Fitting an antibody to a patch of ParB

An arginine on a strand of ParB, a bacterial chromosome partitioning protein, offers a positive charge beside a short helix and loop. An antibody Fv is modelled against this patch. All structures and binding outcomes here are computed predictions rather than experimental measurements.

Target: MRQQYHFRKQEGDVFIWDVNRLLDQYQYLPQRAWRLSEISEIDENYWFELGGAQPSCRAISEHAKLINEADLTYPILLCSEGKIIDGMHRVCKALMRGDTHIQVKQIPDKLAPHFINIEAQDLAYD

Starting antibody: VH: QVQLVESGAEVKKPGSSVKVSCKASGGTSKNYMESWVRQAPGRGLEWMGRFGNLFGVANYAQNFPGRVTITADKSTSTVYMELRSLTSDDTAVYYCARNDRYDTFDVWGQGTMVTVSS VL: AIRMTQSPSTLSASVGDRVTITCRASQTVQKFLAWYQQKPGKAPKLLIYDAENLESGVPSRFSGSGSGTEFTLTISSLQPDDFATYYCQQDGENPYWTFGQGTRLEIK

Modelled complex:
């Protein structure tokens, strides 16, 4: 099922955004190409950094399936600082195809979090 | 400082193939994109294709359909370009070029002259 | 593949002149445009990347500008060493990269 929340650690807090709200709010942003070499989060523990998720063989297999199913006709969503809010599976697919660029919508505004320090189990998922 | 050294000049007959090598030395990055670019005498530069070493994926220019293969040998730090079904229009200098940023060609080989004649 | 067209095809100029070479793309390449210098018998040399960024070791008299479909390379004060052929190249298309046809710069 599609991810609904984005988590980011900020100075001891966990900032949380509802991805579907951001996608709706910014649906008219222009799409542009972005160099994969400039996406530093490829080399970080993106899915396994916060939220208690562990890189078990099952979790990695689930991500591999999502990478295979990713549709590169949909642009990824970046924050104003160039960090990925949505589309890391598409980034991985582009990387594995030998692409040099990926289609992006970059949010121009500095984003205030929708929630702060709420447990993942306490967030609405439908 | 990476240096790229290409194999020597070749004279080929129409209908044959050529395989040009490009050996890297001097602190080669483990994550690079390598391209092949040719230049017919008195003509401009023509991109032929590229090879990304991380996942071993090649992409080819549309004007060489099925004729170009780019491969690598990690044990010798060498990338190869094979061009098949040669004609006299394939007479050119063949360059390899590389970068570790996946964007521009900041290191070039010296060029390999391939002459196709009867 | 995106077609790159340079103008002029040949340019004659004197030492000290300001010269401008243009490159047009058939579709937008954003800022993903490089400029190369090639002297006879030599491999090309990168001058400018991402439309305006000067490569390390390239003299500051070279500059680039533009975005989208229109780009320029400028040499602010032409030197004898600048006699060469200049190429633009786009790398904004996936997977195809293309070069312009070249501009031959002749010193009067």
């Amino acid at each position: 099922m599609r991810q609904q929340y984005h988590f980011r650690k900020q100075e001891g807090d966990v900032f949380i955004w509802d991805v579907n709200r951001l996608l709706d709010q910014y649906q008219y942003l222009p799409q542009r190409a972005w160099r994969l070499s400039e996406i530093s989060e490829i080399d970080e523990n993106y899915w396994f950094e916060l939220g208690g998720a562990q890189p078990s063989c099952r979790a990695i297999s689930e991500h591999a399936k999502l990478i295979n199913e990713a549709d590169l006709t949909y642009p990824i969503l970046l924050c104003s600082e160039g960090k990925i809010i949505d589309g890391m599976h598409r980034v991985c697919k582009a990387l594995m195809r030998g692409d040099t660029h990926i289609q992006v919508k970059q949010i121009p505004d500095k984003l205030a979090p929708h929630f702060i320090n709420i447990e993942a189990q306490d967030l609405a998922y439908d | 400082q990476v240096q790229l050294v290409e194999s020597g000049a070749e004279v080929k007959k129409p209908g044959s193939s050529v395989k040009v090598s490009c050996k890297a030395s001097g602190g080669t990055s483990k994550n690079y994109m390598e391209s092949w670019v040719r230049q017919a005498p008195g003509r401009g530069l023509e991109w032929m294709g590229r090879f990304g070493n991380l996942f071993g994926v090649a992409n080819y220019a549309q004007n060489f359909p099925g004729r170009v293969t780019i491969t690598a040998d990690k044990s010798t730090s060498t990338v190869y370009m094979e061009l098949r079904s040669l004609t006299s229009d394939d007479t050119a200098v063949y360059y390899c070029a590389r970068n570790d940023r996946y964007d521009t060609f900041d290191v070039w080989g010296q060029g390999t002259m391939v002459t196709v004649s009867s | 593949a995106i077609r790159m067209t340079q103008s002029p095809s040949t340019l004659s100029a004197s030492v000290g002149d300001r010269v401008t070479i243009t490159c047009r793309a058939s579709q937008t390449v954003q800022k993903f445009l490089a400029w190369y210098q090639q002297k006879p018998g030599k491999a090309p040399k990168l001058l400018i990347y991402d439309a305006e960024n000067l490569e390390s070791g390239v003299p500051s008299r070279f500059s680039g500008s533009g975005s989208g479909t229109e780009f320029t390379l400028t040499i602010s004060s032409l030197q004898p060493d600048d006699f060469a052929t200049y190429y633009c190249q786009q790398d904004g298309e996936n997977p195809y990269w293309t070069f312009g046809q070249g501009t031959r710069l002749e010193i009067k």

Numbering is sequential along each chain. H: marks the heavy chain, L: the light, and unprefixed residues belong to ParB. Each variant is made from, and compared with, the reference: the best design so far.

Q: H:Phe55 rests on Leu95 and Met96, H:Tyr102 grazes Arg35, and L:Gly92 grazes His101. What follows from changing H:phenylalanine 55 to tyrosine, H:tyrosine 102 to serine and L:glycine 92 to asparagine?

A: The variant scores far below the starting design. No reliable pose emerges, so contacts cannot explain why.

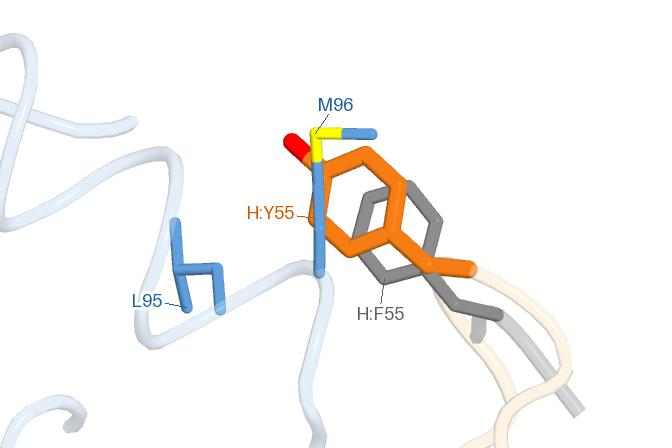
H:Phe55 to tyrosine by Leu95 and Met96, with old side chains gray, new ones orange and target residues blue. Dashes in these pictures mark polar contacts in a single prediction; the text goes by what most predictions agree on, which may be fewer bonds.

Q: H:Asp103 forms a salt bridge with Arg35, and L:Phe32 lies against Ala33, Arg35 and His101. What about H:aspartate 103 to glutamate, L:phenylalanine 32 to tyrosine and H:phenylalanine 55 to methionine, beside Leu95 and Met96?

A: Predicted binding is much weaker. These conservative substitutions leave no trustworthy pose to diagnose.

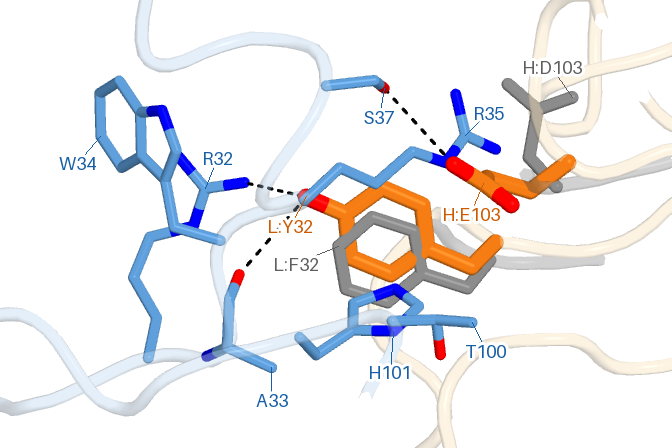
L:Phe32 to tyrosine and H:Asp103 to glutamate near Ala33, Arg35 and His101.

Q: Like H:Asp103, L:Asp91 pairs with Arg35; its backbone also hydrogen-bonds to His101. How do H:aspartate 103 to alanine and L:aspartate 91 to asparagine fare?

A: They come out far behind in the prediction. The alanine meets Thr100 and the asparagine keeps the backbone bond, but the salt bridges vanish and the pose shifts. Arg35 probably needs that negative charge.

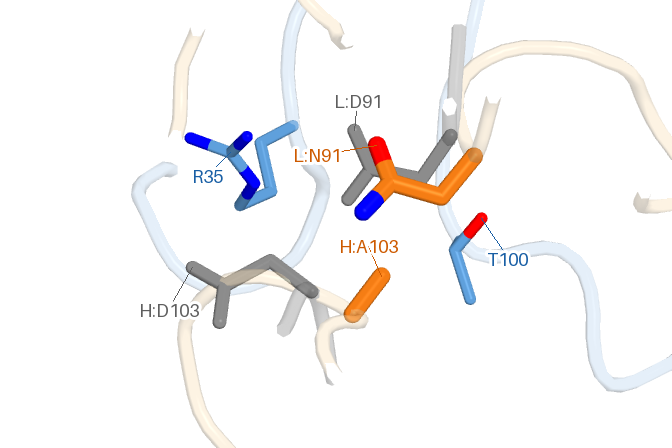
H:Asp103 to alanine and L:Asp91 to asparagine by Arg35 and Thr100.

Q: H:Asn99 has no stable target contact, while the backbone of H:Arg101 hydrogen-bonds to Ser37. What happens with H:asparagine 99 to isoleucine and H:arginine 101 to lysine?

A: The modelled interaction gets stronger, making this the reference. Lysine keeps the bond, which needs no particular side chain, and isoleucine makes no lasting contact. H:Arg50 gains Thr100 while H:Val57 leaves Gly98, but this hardly explains the improvement.

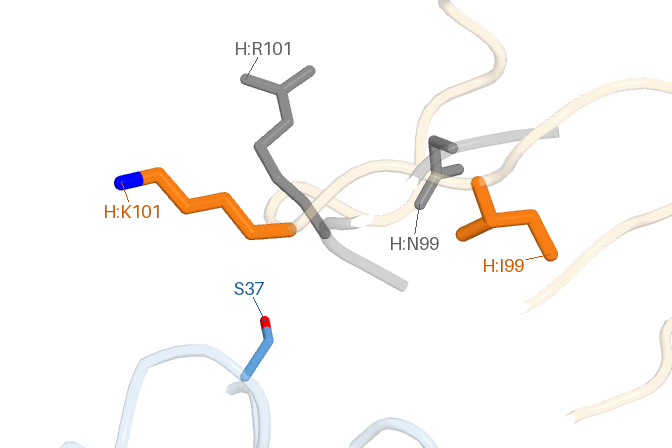
H:Arg101 to lysine and H:Asn99 to isoleucine, with Ser37.

Q: H:Phe55 covers Leu95 and Met96; H:Asp103 pairs with Arg35 and touches Thr100. What do H:phenylalanine 55 to leucine and H:aspartate 103 to proline do?

A: The variant scores well below the reference. Leucine retains the hydrophobic contacts. Proline touches Arg35 and bonds to it through the backbone, but the salt bridge goes, as do the backbone bonds from H:Lys101 to Ser37 and H:Tyr102 to Arg35. Lost charge and a distorted loop are plausible causes.

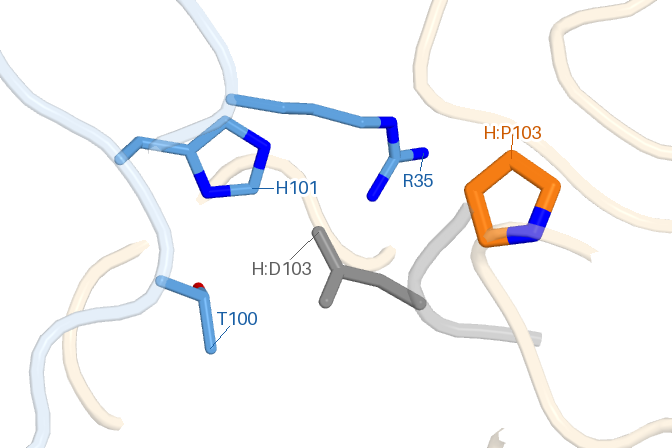
H:Asp103 to proline near Arg35, Thr100 and His101.

Q: H:Val57 touches Arg97, along the helix from H:Phe55's partners, and L:Asp50 pairs with Arg35 near the like-charged Glu38. What comes of H:phenylalanine 55 to tyrosine, H:valine 57 to arginine and L:aspartate 50 to serine?

A: Predicted binding is far weaker, with no dependable pose. Placing arginine beside Arg97 and removing a partner of Arg35 could both hurt.

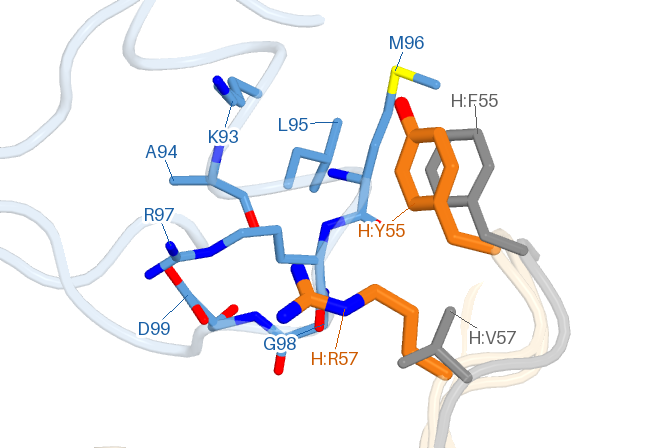
H:Phe55 to tyrosine and H:Val57 to arginine, overlaid on the reference pose near Leu95, Met96 and Arg97.

Q: L:Phe32 and L:Asp50 both contact Arg35. What is the effect of L:phenylalanine 32 to tyrosine with L:aspartate 50 to glutamate?

A: The pair comes out behind in the prediction. Tyrosine keeps the ring's contacts and adds a hydrogen bond to Ala33's backbone; glutamate keeps the salt bridge, still near Glu38. The contacts do not explain the drop.

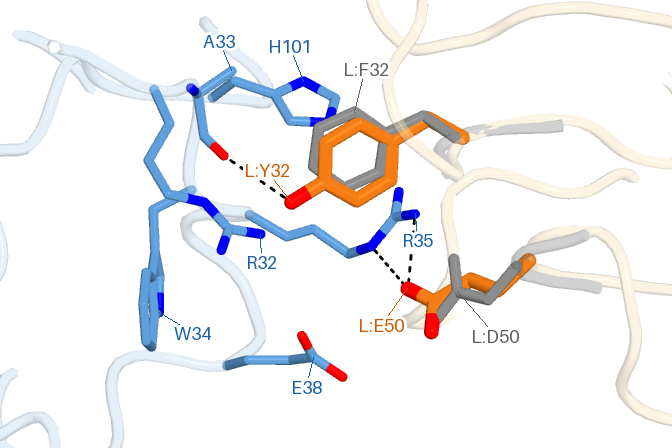
L:Phe32 to tyrosine and L:Asp50 to glutamate around Ala33, Arg35 and Glu38.

Q: H:Glu34, H:Gly52 and L:Pro95 make no persistent target contact. What happens with H:glutamate 34 to isoleucine, H:glycine 52 to threonine and L:proline 95 to glutamate?

A: This scores above the reference and replaces it. Only the threonine reaches ParB, brushing Gly98. However, H:Asn59 gains a hydrogen bond to Arg97's backbone, and L:Asn94 trades its bond to Asp99 for bonds to Thr100. The substitutions may help indirectly by reseating the loops.

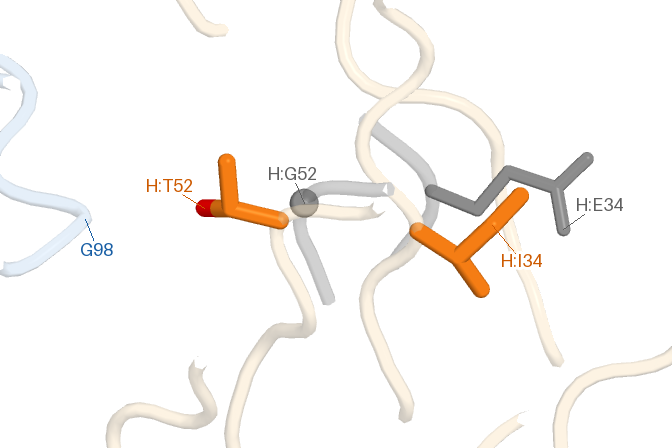
H:Gly52 to threonine and H:Glu34 to isoleucine, with Gly98.

Q: L:Gln30 bonds to Ala33's backbone; L:Asn94 touches Asp99 and bonds to Thr100 and His101. How do L:glutamine 30 to alanine and L:asparagine 94 to glycine fare, with H:phenylalanine 55 to tyrosine over Leu95 and Met96?

A: The modelled interaction gets weaker. Tyrosine preserves its contacts, but alanine loses hold and glycine manages only a backbone bond to Thr100. The missing amides, well suited to bonding exposed backbone, are the likelier cause.

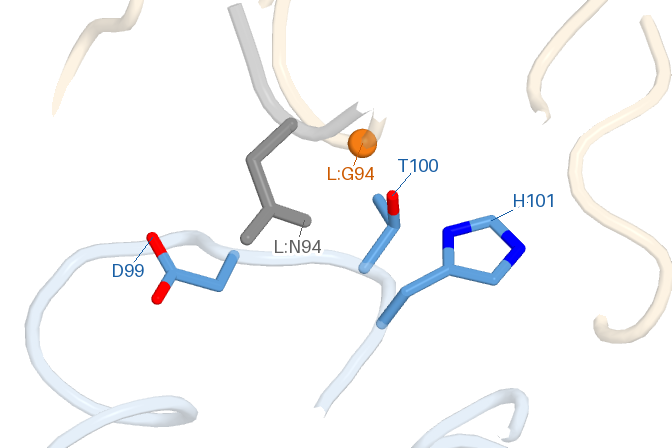
L:Asn94 to glycine beside Asp99, Thr100 and His101.

Q: L:Gln30 and L:Phe32 both touch Ala33, and L:Gly92 skims His101. What about L:glutamine 30 to arginine, L:phenylalanine 32 to isoleucine and L:glycine 92 to alanine?

A: The variant scores far below the reference. Arginine keeps the bond to Ala33 but approaches the positive Arg32, isoleucine retains only Arg35, and alanine brushes Ala33 and His101. Repulsion and the loss of a broad ring probably contribute.

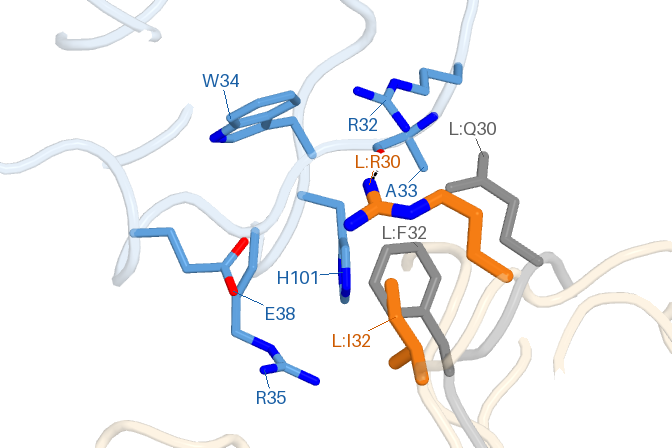
L:Gln30 to arginine and L:Phe32 to isoleucine near Arg32, Ala33, Arg35 and His101.

Q: Neither H:Thr28 nor L:Glu52 steadily touches ParB. What do H:threonine 28 to isoleucine and L:glutamate 52 to serine do?

A: Predicted binding is about the same, and the reference stays. Neither new residue engages the target, which probably explains the tie.

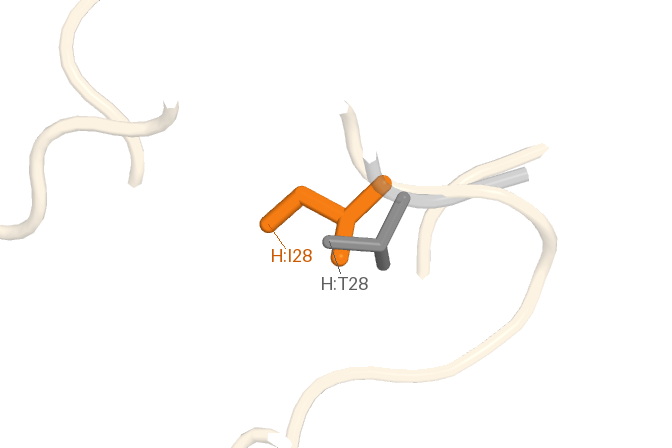
H:Thr28 to isoleucine, with no target residue close enough to draw.

Q: H:Asn59 bonds to Arg97's backbone, while H:Asp103 and L:Phe32 flank Arg35. What follows from H:asparagine 59 to tyrosine, H:aspartate 103 to serine and L:phenylalanine 32 to threonine?

A: The variant comes out far behind in the prediction. Tyrosine keeps its bond and adds Gly98 and Asp99. Serine offers Arg35 a hydrogen bond without charge, however, and threonine merely grazes Arg35 and His101. Gains elsewhere apparently cannot repay a looser grip on the arginine.

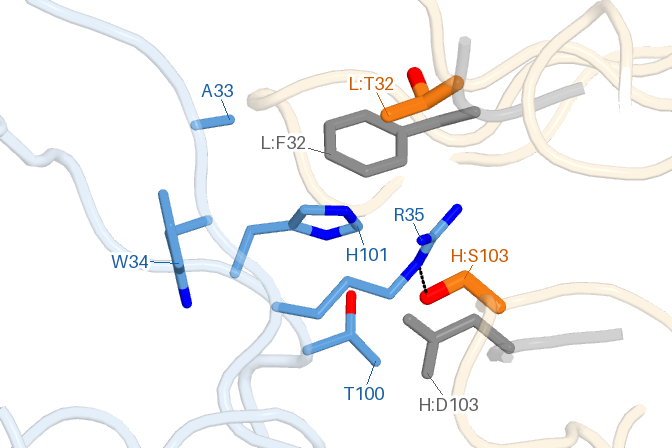
H:Asp103 to serine and L:Phe32 to threonine around Arg35 and His101.

Q: H:Gly56 has no regular contact, unlike H:Asp103 and L:Phe32 at Arg35. How do H:glycine 56 to aspartate, H:aspartate 103 to alanine and L:phenylalanine 32 to tyrosine fare?

A: The modelled interaction gets much weaker. The new aspartate finds no partner, and alanine scarcely reaches Arg35. Tyrosine bonds to Arg32 and Glu38 but leaves Ala33. The lost salt bridge is again a likely cause.

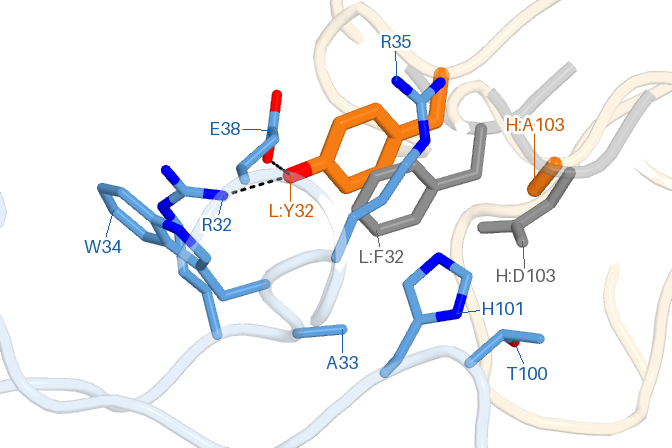
L:Phe32 to tyrosine and H:Asp103 to alanine near Arg32, Arg35 and Glu38.

Q: H:Thr52 brushes Gly98, and L:Asn94 bonds to Thr100 and His101. What happens with H:threonine 52 to proline and L:asparagine 94 to isoleucine?

A: Predicted binding is far weaker, and no convincing pose forms. Isoleucine lacks the amide's hydrogen bonds and proline may bend its loop; either could be responsible.

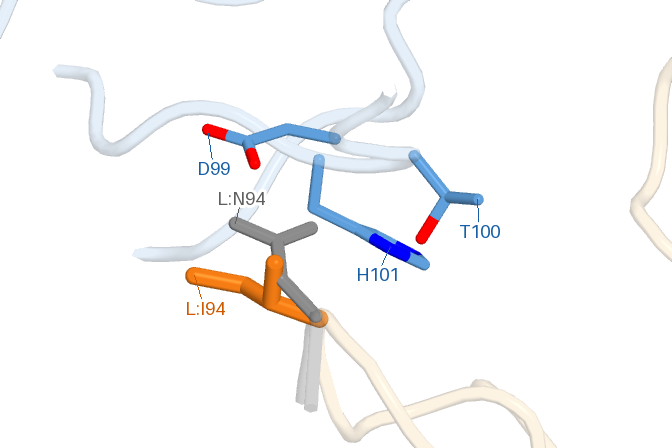
L:Asn94 to isoleucine by Asp99, Thr100 and His101.

Q: H:Ser29 and L:Glu93 have no steady contacts, and L:Gly92 skims His101. What comes of H:serine 29 to phenylalanine, L:glycine 92 to valine and L:glutamate 93 to aspartate?

A: The variant scores above the reference and takes its place. Valine lightly touches Ala33 and His101, the others stay out of contact, and H:Arg50 leaves Thr100. These small changes leave the gain unexplained.

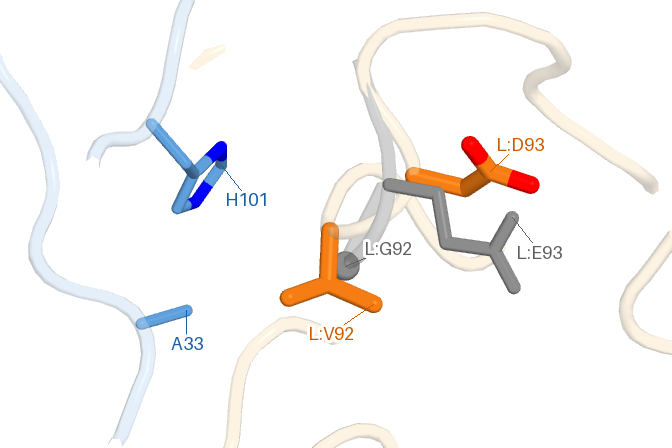
L:Gly92 to valine and L:Glu93 to aspartate, with Ala33 and His101.

That variant is the best overall, scoring far above the start with a confidently predicted interface. It carries H:Phe29, H:Ile34, H:Thr52, H:Ile99, H:Lys101, L:Val92, L:Asp93 and L:Glu95.

Final antibody: VH: QVQLVESGAEVKKPGSSVKVSCKASGGTFKNYMISWVRQAPGRGLEWMGRFTNLFGVANYAQNFPGRVTITADKSTSTVYMELRSLTSDDTAVYYCARIDKYDTFDVWGQGTMVTVSS VL: AIRMTQSPSTLSASVGDRVTITCRASQTVQKFLAWYQQKPGKAPKLLIYDAENLESGVPSRFSGSGSGTEFTLTISSLQPDDFATYYCQQDVDNEYWTFGQGTRLEIK

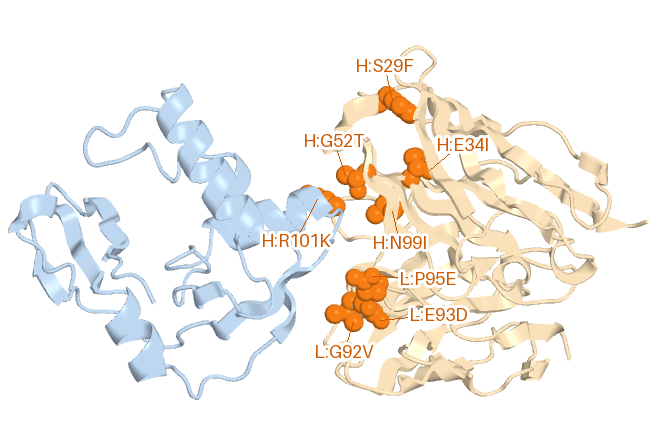
The final complex, target pale blue and antibody pale orange, with side chains that differ from the start as orange spheres.

No substitution is tested alone, so individual preferences are inferences. The predictions favor surrounding Arg35 with aspartates at H:103, L:50 and L:91, and laying L:Phe32 across Ala33, Arg35 and His101. They favor amides at L:30 and L:94 for bonding to Ala33, Thr100 and His101. The best design also keeps hydrophobic H:Phe55 on Leu95 and Met96, H:Val57 on Arg97 and L:Trp97 on Thr100, while H:Arg50 and H:Asn59 bond to the target's backbone.

The predictions disfavor neutralizing or lengthening the aspartates, replacing the L:Phe32 ring, and putting positive charge near Arg32 or Arg97. The predicted gains come from substitutions around the edges that leave the main side-chain contacts in place.